A binder at this site has two kinds of chemistry to satisfy at once. The mostly helical surface mixes leucines, which are best shielded from water, with glutamates and lysines, which are costly to bury without a polar partner. The target is an acyl carrier protein from Streptomyces, possibly one domain of a larger chain, and the binder is a nanobody.

Target: MEELRLLPEHERRELVETLVVEEFRSALFMTPQDEFPLDTGFLDMGLTSLRLSEVKLSLEKKLECEISTAALFGHPTAGQLIDHLCA

Starting nanobody: QVQLQESGGGLVQPGGSLRLSCTASESVSIFGPAGWYRQISGKERELVARISPLGTRADYSDSVKGRFTITRDNTKNTVYLQMNSLKRGDTAVYYCNAFVLYGSRLRNIWGQGTQVTVSS

Predicted complex (target, then binder):
Amino acid sequence: MEELRLLPEHERRELVETLVVEEFRSALFMTPQDEFPLDTGFLDMGLTSLRLSEVKLSLEKKLECEISTAALFGHPTAGQLIDHLCA
Amino acid sequence: QVQLQESGGGLVQPGGSLRLSCTASESVSIFGPAGWYRQISGKERELVARISPLGTRADYSDSVKGRFTITRDNTKNTVYLQMNSLKRGDTAVYYCNAFVLYGSRLRNIWGQGTQVTVSS
Repeated sequence: MEELRLLPEHERRELVETLVVEEFRSALFMTPQDEFPLDTGFLDMGLTSLRLSEVKLSLEKKLECEISTAALFGHPTAGQLIDHLCA
Repeated sequence: QVQLQESGGGLVQPGGSLRLSCTASESVSIFGPAGWYRQISGKERELVARISPLGTRADYSDSVKGRFTITRDNTKNTVYLQMNSLKRGDTAVYYCNAFVLYGSRLRNIWGQGTQVTVSS
């Protein structure tokens, strides 16, 4: 996390975007060729609450931060979550 | 165990071109921002070029703008530096620096360096 805080804002945002998209793509069994919708709700894409909790834990570990349950459910699309994590 | 491997250095005449490549060792992906730095003999290591994680933005030092191009191919887990119109002042050891994802952690690591010598 310390080195991540030193990154320029544009690099940090792209890193967060890449990580979020890859974690959810994996959880949804999507291929690299599948276009990932940043504005579709996670549950509308078929993600269960259990799987969403697992993604939360994985992201917290890799980003070395906490993502509250309230933040996750208050930002139910990848685009909203990325915006929140970069704020 | 995890390290970046540079290749493509060598001897070239002024005005010539070289292409440097940087790949992570083992089955570890270059993930996040990456860049090329160089160390001219007797001086401190300096930034040459840096590319954002998705490749949408590249930044260059003033001394190389218009002559060098950094690119990345995330499907090949590789970062490149195309060096054109080389000058004697570009003689240096060139180092790759990148973030890699190893296990559950992101780590910023350096390669061992590759020598570029511009001489007639």

All structures and binding effects here come from computation, not measurement, and may be mistaken. Numbering is sequential along each chain, with no antibody scheme applied.

In the starting model, the binder's CDR1 lays F31 on the target's L15, T18 and L19, and P33 on L7 and E11. CDR2 makes polar contacts with the target's E11 and E14 and touches H10. CDR3 covers the target's L4, L7 and L15 and reaches K61 and E64. Every swap is in the binder, and each mutant is compared with the parent sequence, the best design up to that point.

## Mutant 1: positions 57 and 105

R57->L + R105->Y comes out far behind in the prediction. In the parent sequence, R57 rests on the target's H10 and R105 forms a salt bridge with E64. The mutant has no reliable pose. Losing two positive charges against an acidic target is a plausible cause, but the swaps cannot be separated.

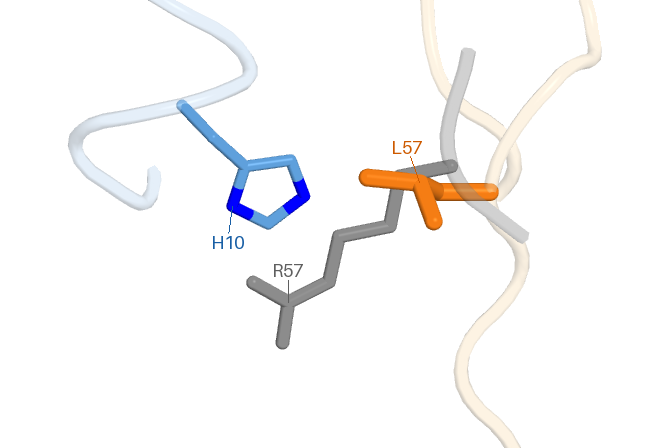
R57->L near H10, with the old side chain in gray, the new one in orange and target residues in blue. Each close-up shows one of several predicted models, with close polar atoms joined by dashes; the text goes by what most predictions agree on, which may be fewer bonds.

## Mutant 2: position 53

P53->L leaves predicted affinity about level. Proline lies against the target's E11, E14 and L15, whereas leucine lies against E14 and T18 and makes a backbone hydrogen bond to E14. The binder's S52 and T56 lose their bonds to E14, while S104 and N108 gain bonds to the target's K62 and E3. These gains and losses may cancel. The parent sequence stays.

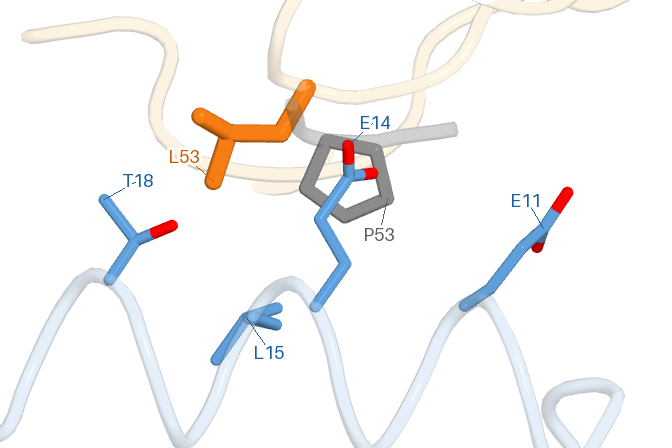
P53->L with the target's E11, E14, L15 and T18.

## Mutant 3: positions 50, 54 and 99

With R50->K + L54->I + F99->L, predicted affinity decreases sharply. The swaps look conservative, but they alter R50's salt bridge to the target's E11, L54's fit against E14, and the ring that covers E3, L4 and L7. No dependable complex emerges to show which matters.

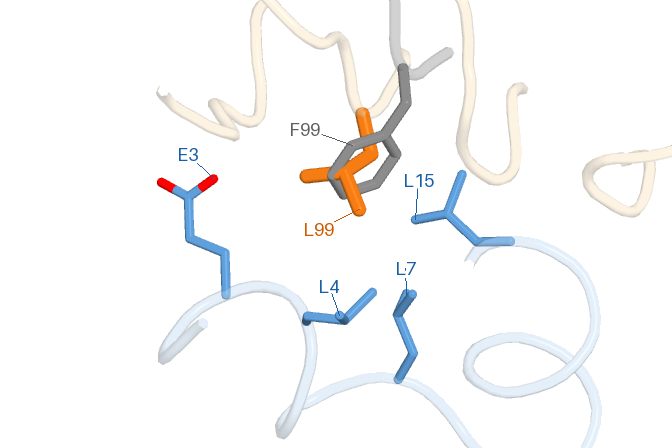
F99->L with the target's E3, L4, L7 and L15.

## Mutant 4: positions 29, 56 and 57

The prediction puts S29->V + T56->N + R57->K far behind. S29 has no lasting contact to lose, while T56 hydrogen-bonds to the target's E14 and R57 leans on H10. Lysine preserves the charge at 57, so net charge cannot explain the result, and the pose is too uncertain to say more.

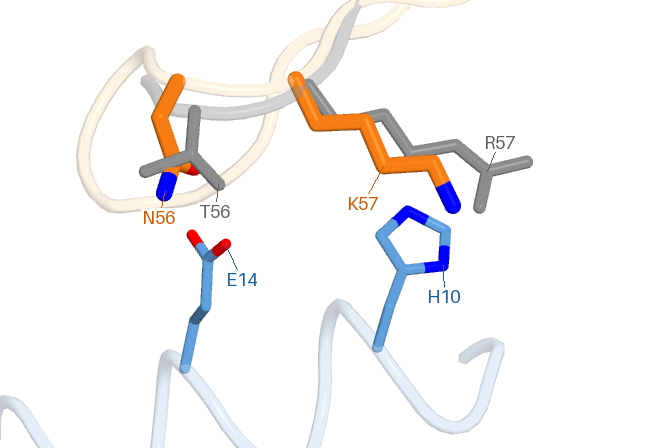
T56->N + R57->K near the target's H10 and E14, with the mutant laid onto the parent sequence's pose.

## Mutant 5: positions 52, 57 and 104

S52->Y + R57->S + S104->D brings a large decrease in predicted affinity. A bulky ring replaces the serine bonded to the target's E14, the long side chain on H10 is shortened, and an acid appears near K61. Crowding at 52 is conceivable, but there is no trustworthy pose to check it against.

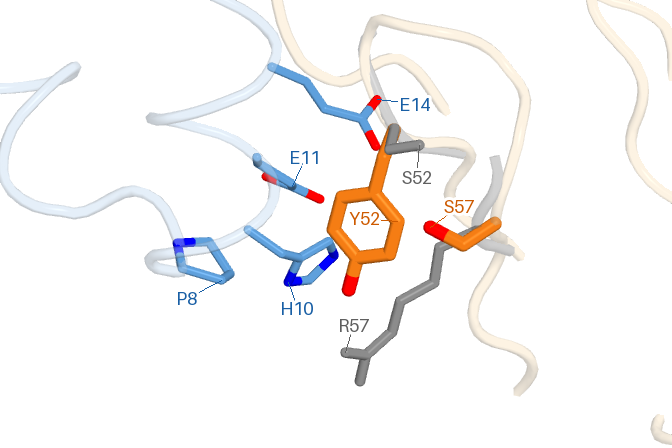
S52->Y + R57->S near the target's H10, E11 and E14, with the mutant laid onto the parent sequence's pose.

## Mutant 6: positions 29 and 101

S29->R + L101->I comes out far ahead in the prediction. Neither original residue touches the target consistently. Now R29 forms a salt bridge with the target's E22, and I101 packs against K62, whose long hydrocarbon stem suits a nonpolar neighbor. The binder's L106 also gains K62 while leaving L4, although D59 ends up near the like-charged E11.

Extending the interface at two edges probably explains the gain, with neither swap tested alone. Both enter the parent sequence.

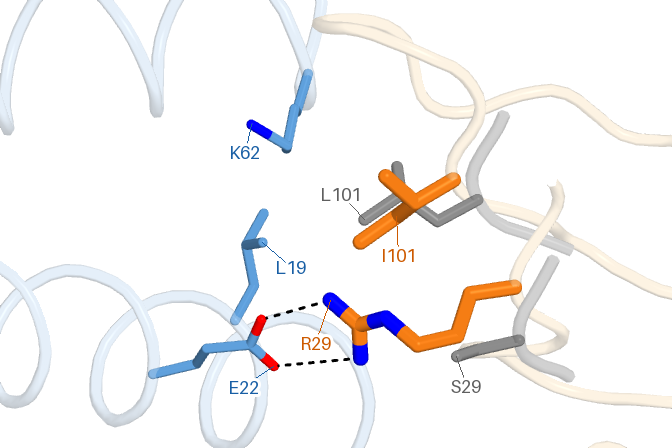
S29->R + L101->I with the target's L19, E22 and K62.

## Mutant 7: positions 31, 54 and 57

Predicted affinity decreases steeply for F31->Y + L54->I + R57->E. Tyrosine gains a hydrogen bond to the target's E22 but gives up phenylalanine's contact with L15. I54 stays against E14 without the backbone bond, and E57 hardly reaches H10. The binder's P33 also loses E11 and L15. Less cover over L15 and an extra acid near a glutamate-rich helix could both contribute.

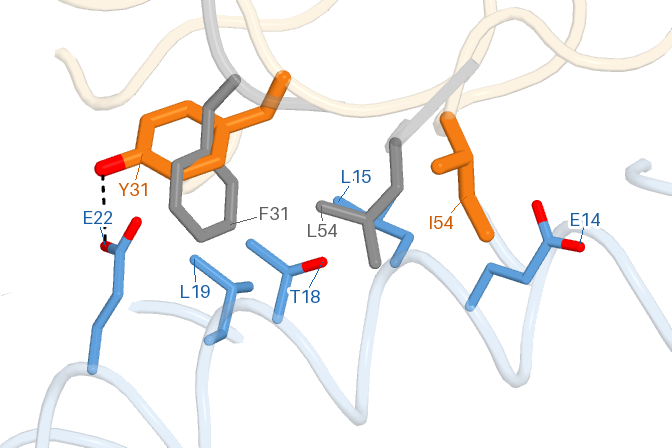
F31->Y + L54->I with the target's E14, L15, T18, L19 and E22.

## Mutant 8: positions 29, 57 and 99

R29->Q + R57->G + F99->I falls far behind in the prediction. It removes the charge paired with the target's E22, the side chain on H10 and the ring over E3 and L7. With no credible pose, the loss cannot be assigned to any one of them.

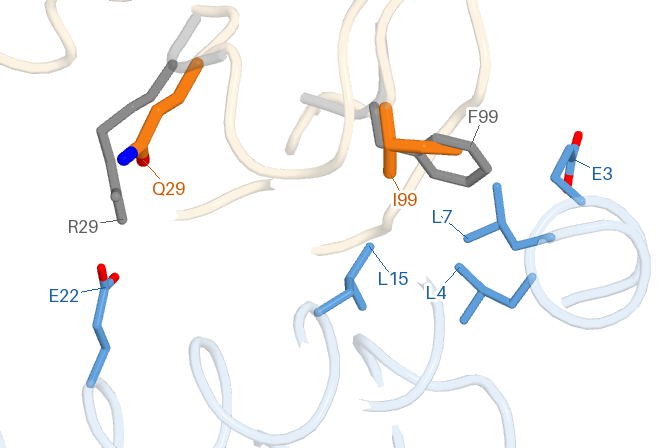
R29->Q + F99->I with the target's E3, L4, L7, L15 and E22.

## Mutant 9: position 108

N108->K decreases predicted affinity. Asparagine only grazes the target's E3, and lysine packs against it, a seemingly good match of charges. Elsewhere, however, the binder's S52 and T56 lose their hydrogen bonds to E14 and L106 leaves L15. These losses may outweigh the gains, which include F99 reaching L15. The parent sequence keeps N108.

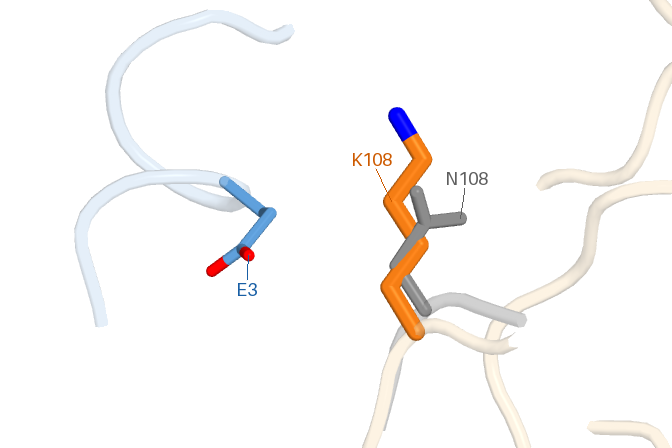
N108->K beside the target's E3.

## Mutant 10: positions 53, 102 and 104

Predicted affinity increases with P53->L + Y102->I + S104->D. L53 keeps proline's contacts with the target's E14 and L15, adds T18, and makes a backbone bond to E14, while S52 and L54 lose theirs to that residue. Position 102 has no steady contact before or after. D104, like serine, only brushes K61 and K62, though its charge suits them.

The binder's L106 gains a backbone-to-backbone bond with K62, and N108 a backbone bond to E3. Since P53->L alone makes little difference in mutant 2, the benefit may need the other swaps or this background. All three are carried forward.

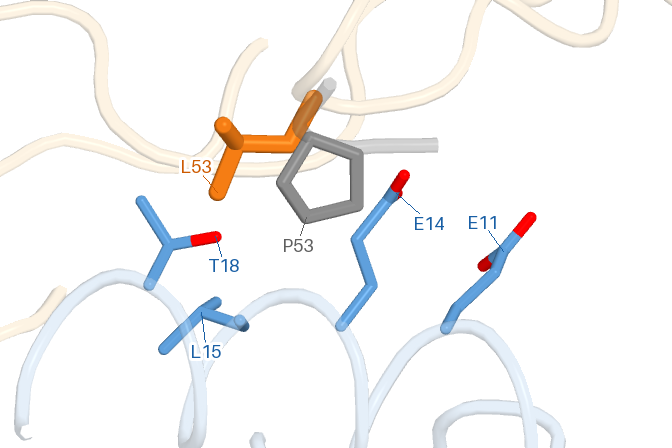
P53->L with the target's E11, E14, L15 and T18.

## Mutant 11: position 56

T56->V makes no appreciable difference to the prediction. By now threonine has only marginal contact with the target's E14, as does the similarly shaped valine. The hydroxyl seems dispensable in this background, and the parent sequence is unchanged.

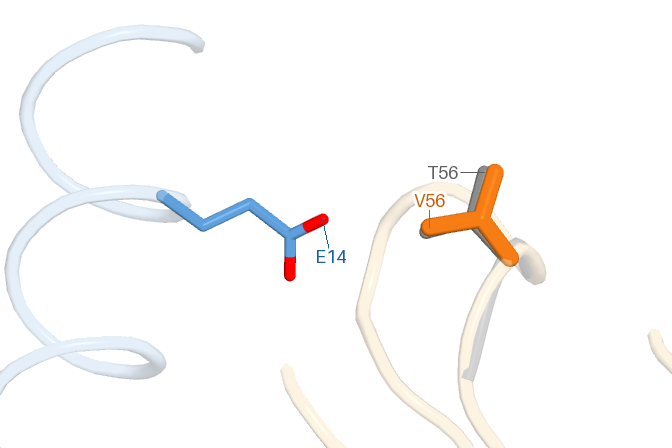
T56->V beside the target's E14.

## Mutant 12: positions 31, 32 and 99

F31->S + G32->W + F99->V ends up far behind in the prediction, with no settled pose. Smaller residues replace the rings covering the target's L15, T18 and L19 on one side and E3 and L7 on the other. Tryptophan also replaces a glycine just grazing L15. Lost nonpolar cover and crowding are both possible causes.

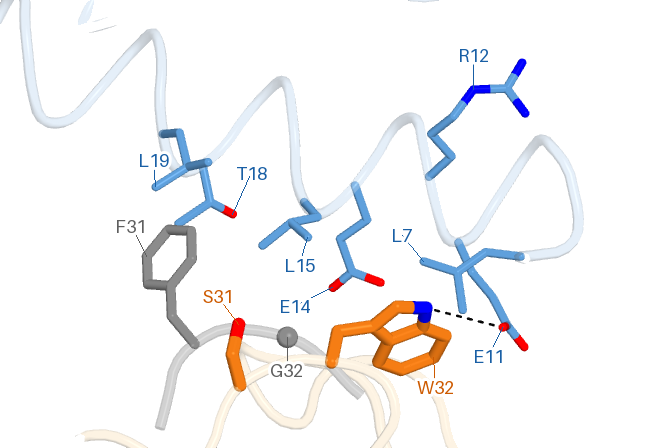
F31->S + G32->W with target residues including E11, L15, T18 and L19.

## Mutant 13: positions 53, 99 and 108

For L53->G + F99->W + N108->S, predicted affinity decreases. Tryptophan spreads further than phenylalanine, adding the target's L4 and L15 to E3 and L7. Glycine keeps the backbone bond to E14 but loses leucine's packing on E14, L15 and T18. S108 loses the bond to E3, and the binder's P33 comes off L7 and E11. Whatever the larger ring offers, it apparently does not cover these losses.

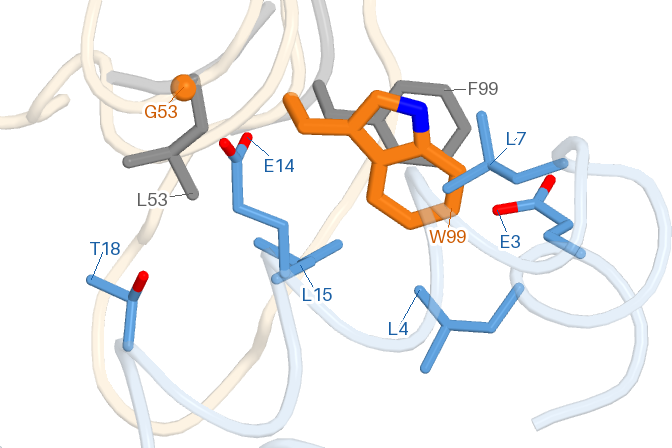
L53->G + F99->W with the target's E3, L4, L7, E14, L15 and T18.

## Mutant 14: positions 54, 57 and 106

A large drop in predicted affinity follows L54->E + R57->K + L106->G. An acid replaces the leucine against the target's E14, inviting repulsion, and the arginine on H10 changes shape. Glycine removes the side chain covering M1, L4 and L15 and may loosen the backbone bonded to K62. These remain inferences, as the mutant cannot be placed reliably.

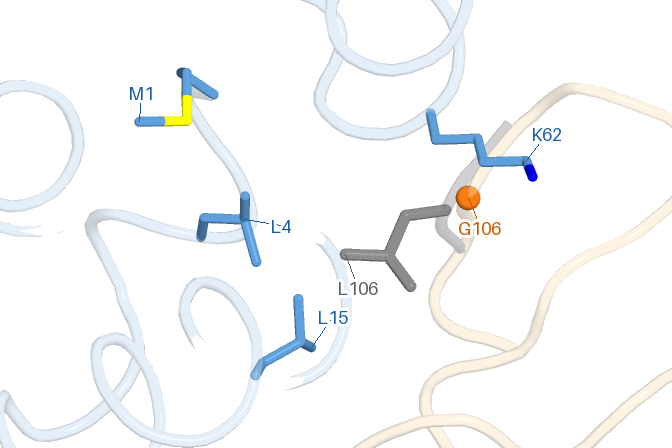
L106->G with the target's M1, L4, L15 and K62.

## Mutant 15: positions 31, 99 and 108

F31->D + F99->V + N108->L comes out behind in the prediction. Aspartate scarcely touches the target's L15, abandoning phenylalanine's patch across L15, T18 and L19, and the binder's R29 loses its salt bridge to E22. V99 keeps L7 and trades E3 for L4. L108 retains the backbone bond to E3 and adds L6 and L7. The weakened CDR1 contact is a likely cause, though it is not isolated.

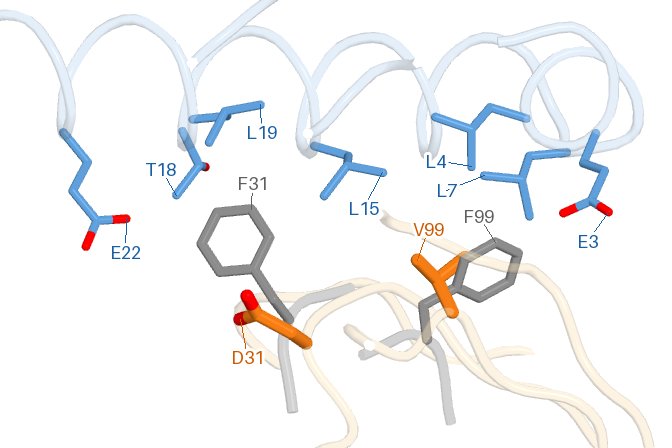
F31->D + F99->V with target residues including L4, L7, L15, T18, L19 and E22.

## Mutant 16: positions 54 and 99

The prediction places L54->P + F99->L behind the parent sequence. Proline still lies against the target's E14, but the neighboring L53 loses its backbone bond there, perhaps because proline constrains the loop. L99 keeps E3 and exchanges L7 for L15. The binder's P33 and R105 also lose E11 and E64, so the cost may be spread across the interface.

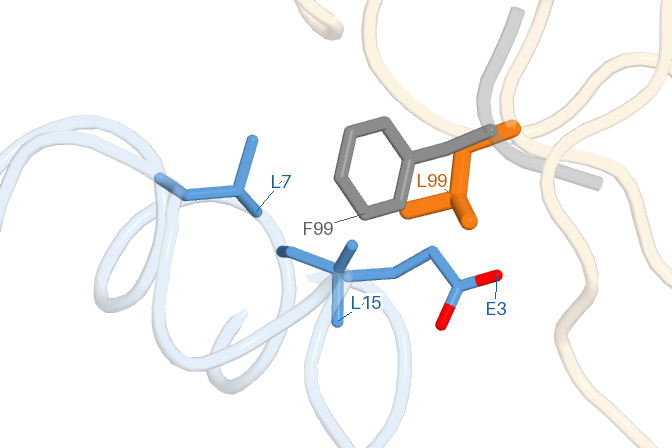
F99->L with the target's E3, L7 and L15.

## Mutant 17: position 57

With R57->W, predicted affinity holds roughly steady. Tryptophan keeps the contact with the target's H10 and adds E11. The binder's T56 regains its bond to E14, while L53 leaves L15 and R105 leaves E64. Positive charge is thus not essential here, which cautions against blaming position 57 alone for earlier losses. The parent sequence retains arginine.

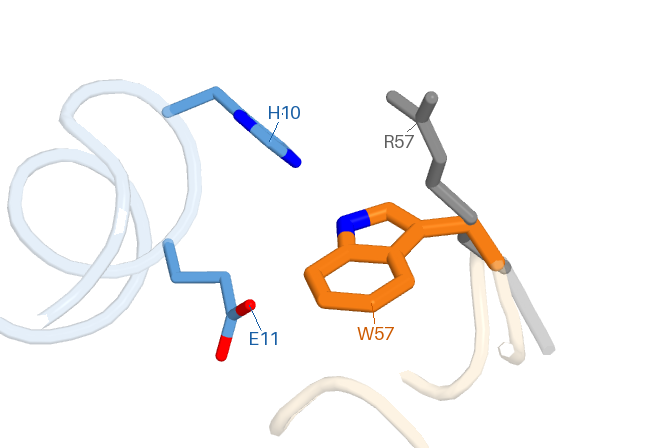
R57->W with the target's H10 and E11.

## Mutant 18: position 108

This time N108->K increases predicted affinity. Lysine packs against the target's E3 in place of asparagine's backbone bond. The binder's F99 gains M1 and L106 gains K62, while R105 loses E64.

The same swap is unfavorable in mutant 9, and the parent sequences differ only by L53, I102 and D104. Here it costs no bonds to E14 and leaves L106 on L15, which may let the charge match with E3 pay off. K108 joins the parent sequence.

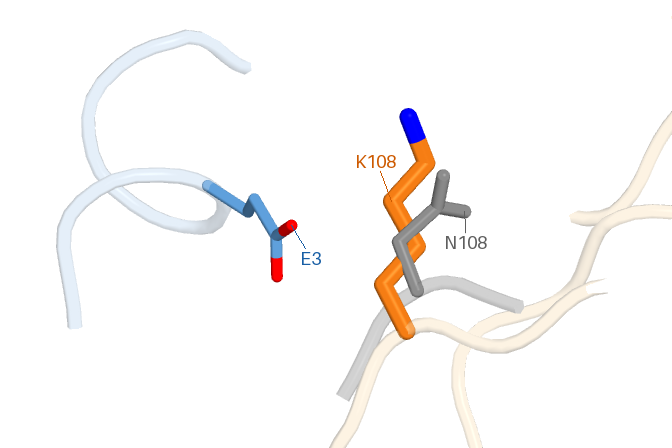
N108->K beside the target's E3.

## Mutant 19: positions 33 and 99

P33->I + F99->V comes out far behind in the prediction and yields no convincing pose. In the parent sequence, P33 sits on the target's L7 and E11, and F99 spans M1, E3, L4, L7 and L15. Valine is probably too small to cover as much, and losing proline may reshape CDR1. Neither swap is kept.

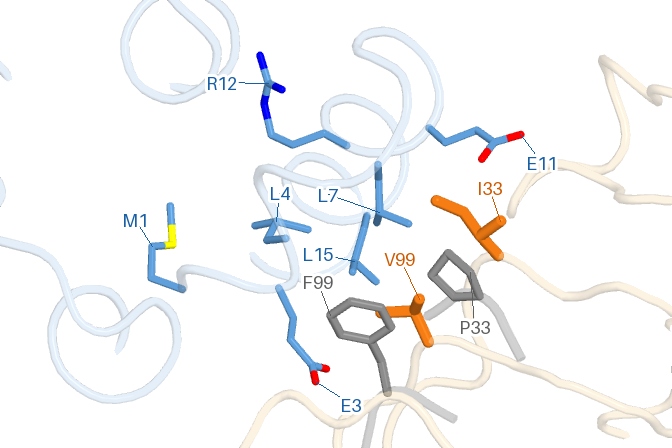
P33->I + F99->V with target residues including M1, E3, L4, L7, E11 and L15.

## What this target wants

The best design is mutant 18, carrying S29->R + P53->L + L101->I + Y102->I + S104->D + N108->K. It is far ahead of the starting nanobody in the prediction, and its interface is modelled with confidence.

Final nanobody: QVQLQESGGGLVQPGGSLRLSCTASESVRIFGPAGWYRQISGKERELVARISLLGTRADYSDSVKGRFTITRDNTKNTVYLQMNSLKRGDTAVYYCNAFVIIGDRLRKIWGQGTQVTVSS

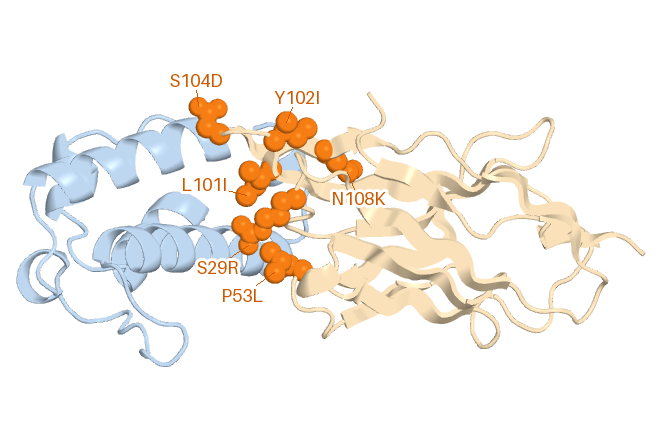
The whole final complex, with the target in pale blue, the binder in pale orange and the side chains that differ from the start as orange spheres.

The predictions favor broad nonpolar cover centered on the target's L15, where the binder's F31, L53, F99 and L106 converge. F31 extends to T18 and L19, F99 to M1, L4 and L7, and P33 helps cover L7. Phenylalanine is the safest choice at 31 and 99: every mutant replacing either falls behind, though always with other swaps present. The same holds for L54 against the target's E14.

Around that center, the predictions favor complementary charge. In the final model, the binder's R29, R50, D104 and R107 form salt bridges with the target's E22, E11, K61 and E64, respectively, and K108 lies against E3. Backbone bonds tie L53 to E14, and D104 and L106 to K62, where I101 adds nonpolar packing. There is some latitude at 56, which accepts valine, and at 57, where either arginine or tryptophan can lie against H10.

The predictions argue against shrinking the central side chains or adding acids at 31, 54 or 57, near the target's glutamate-rich helix, although that evidence comes from combined swaps. They also warn against judging an edge swap in only one background, since lysine at 108 helps or hurts depending on the rest of the binder.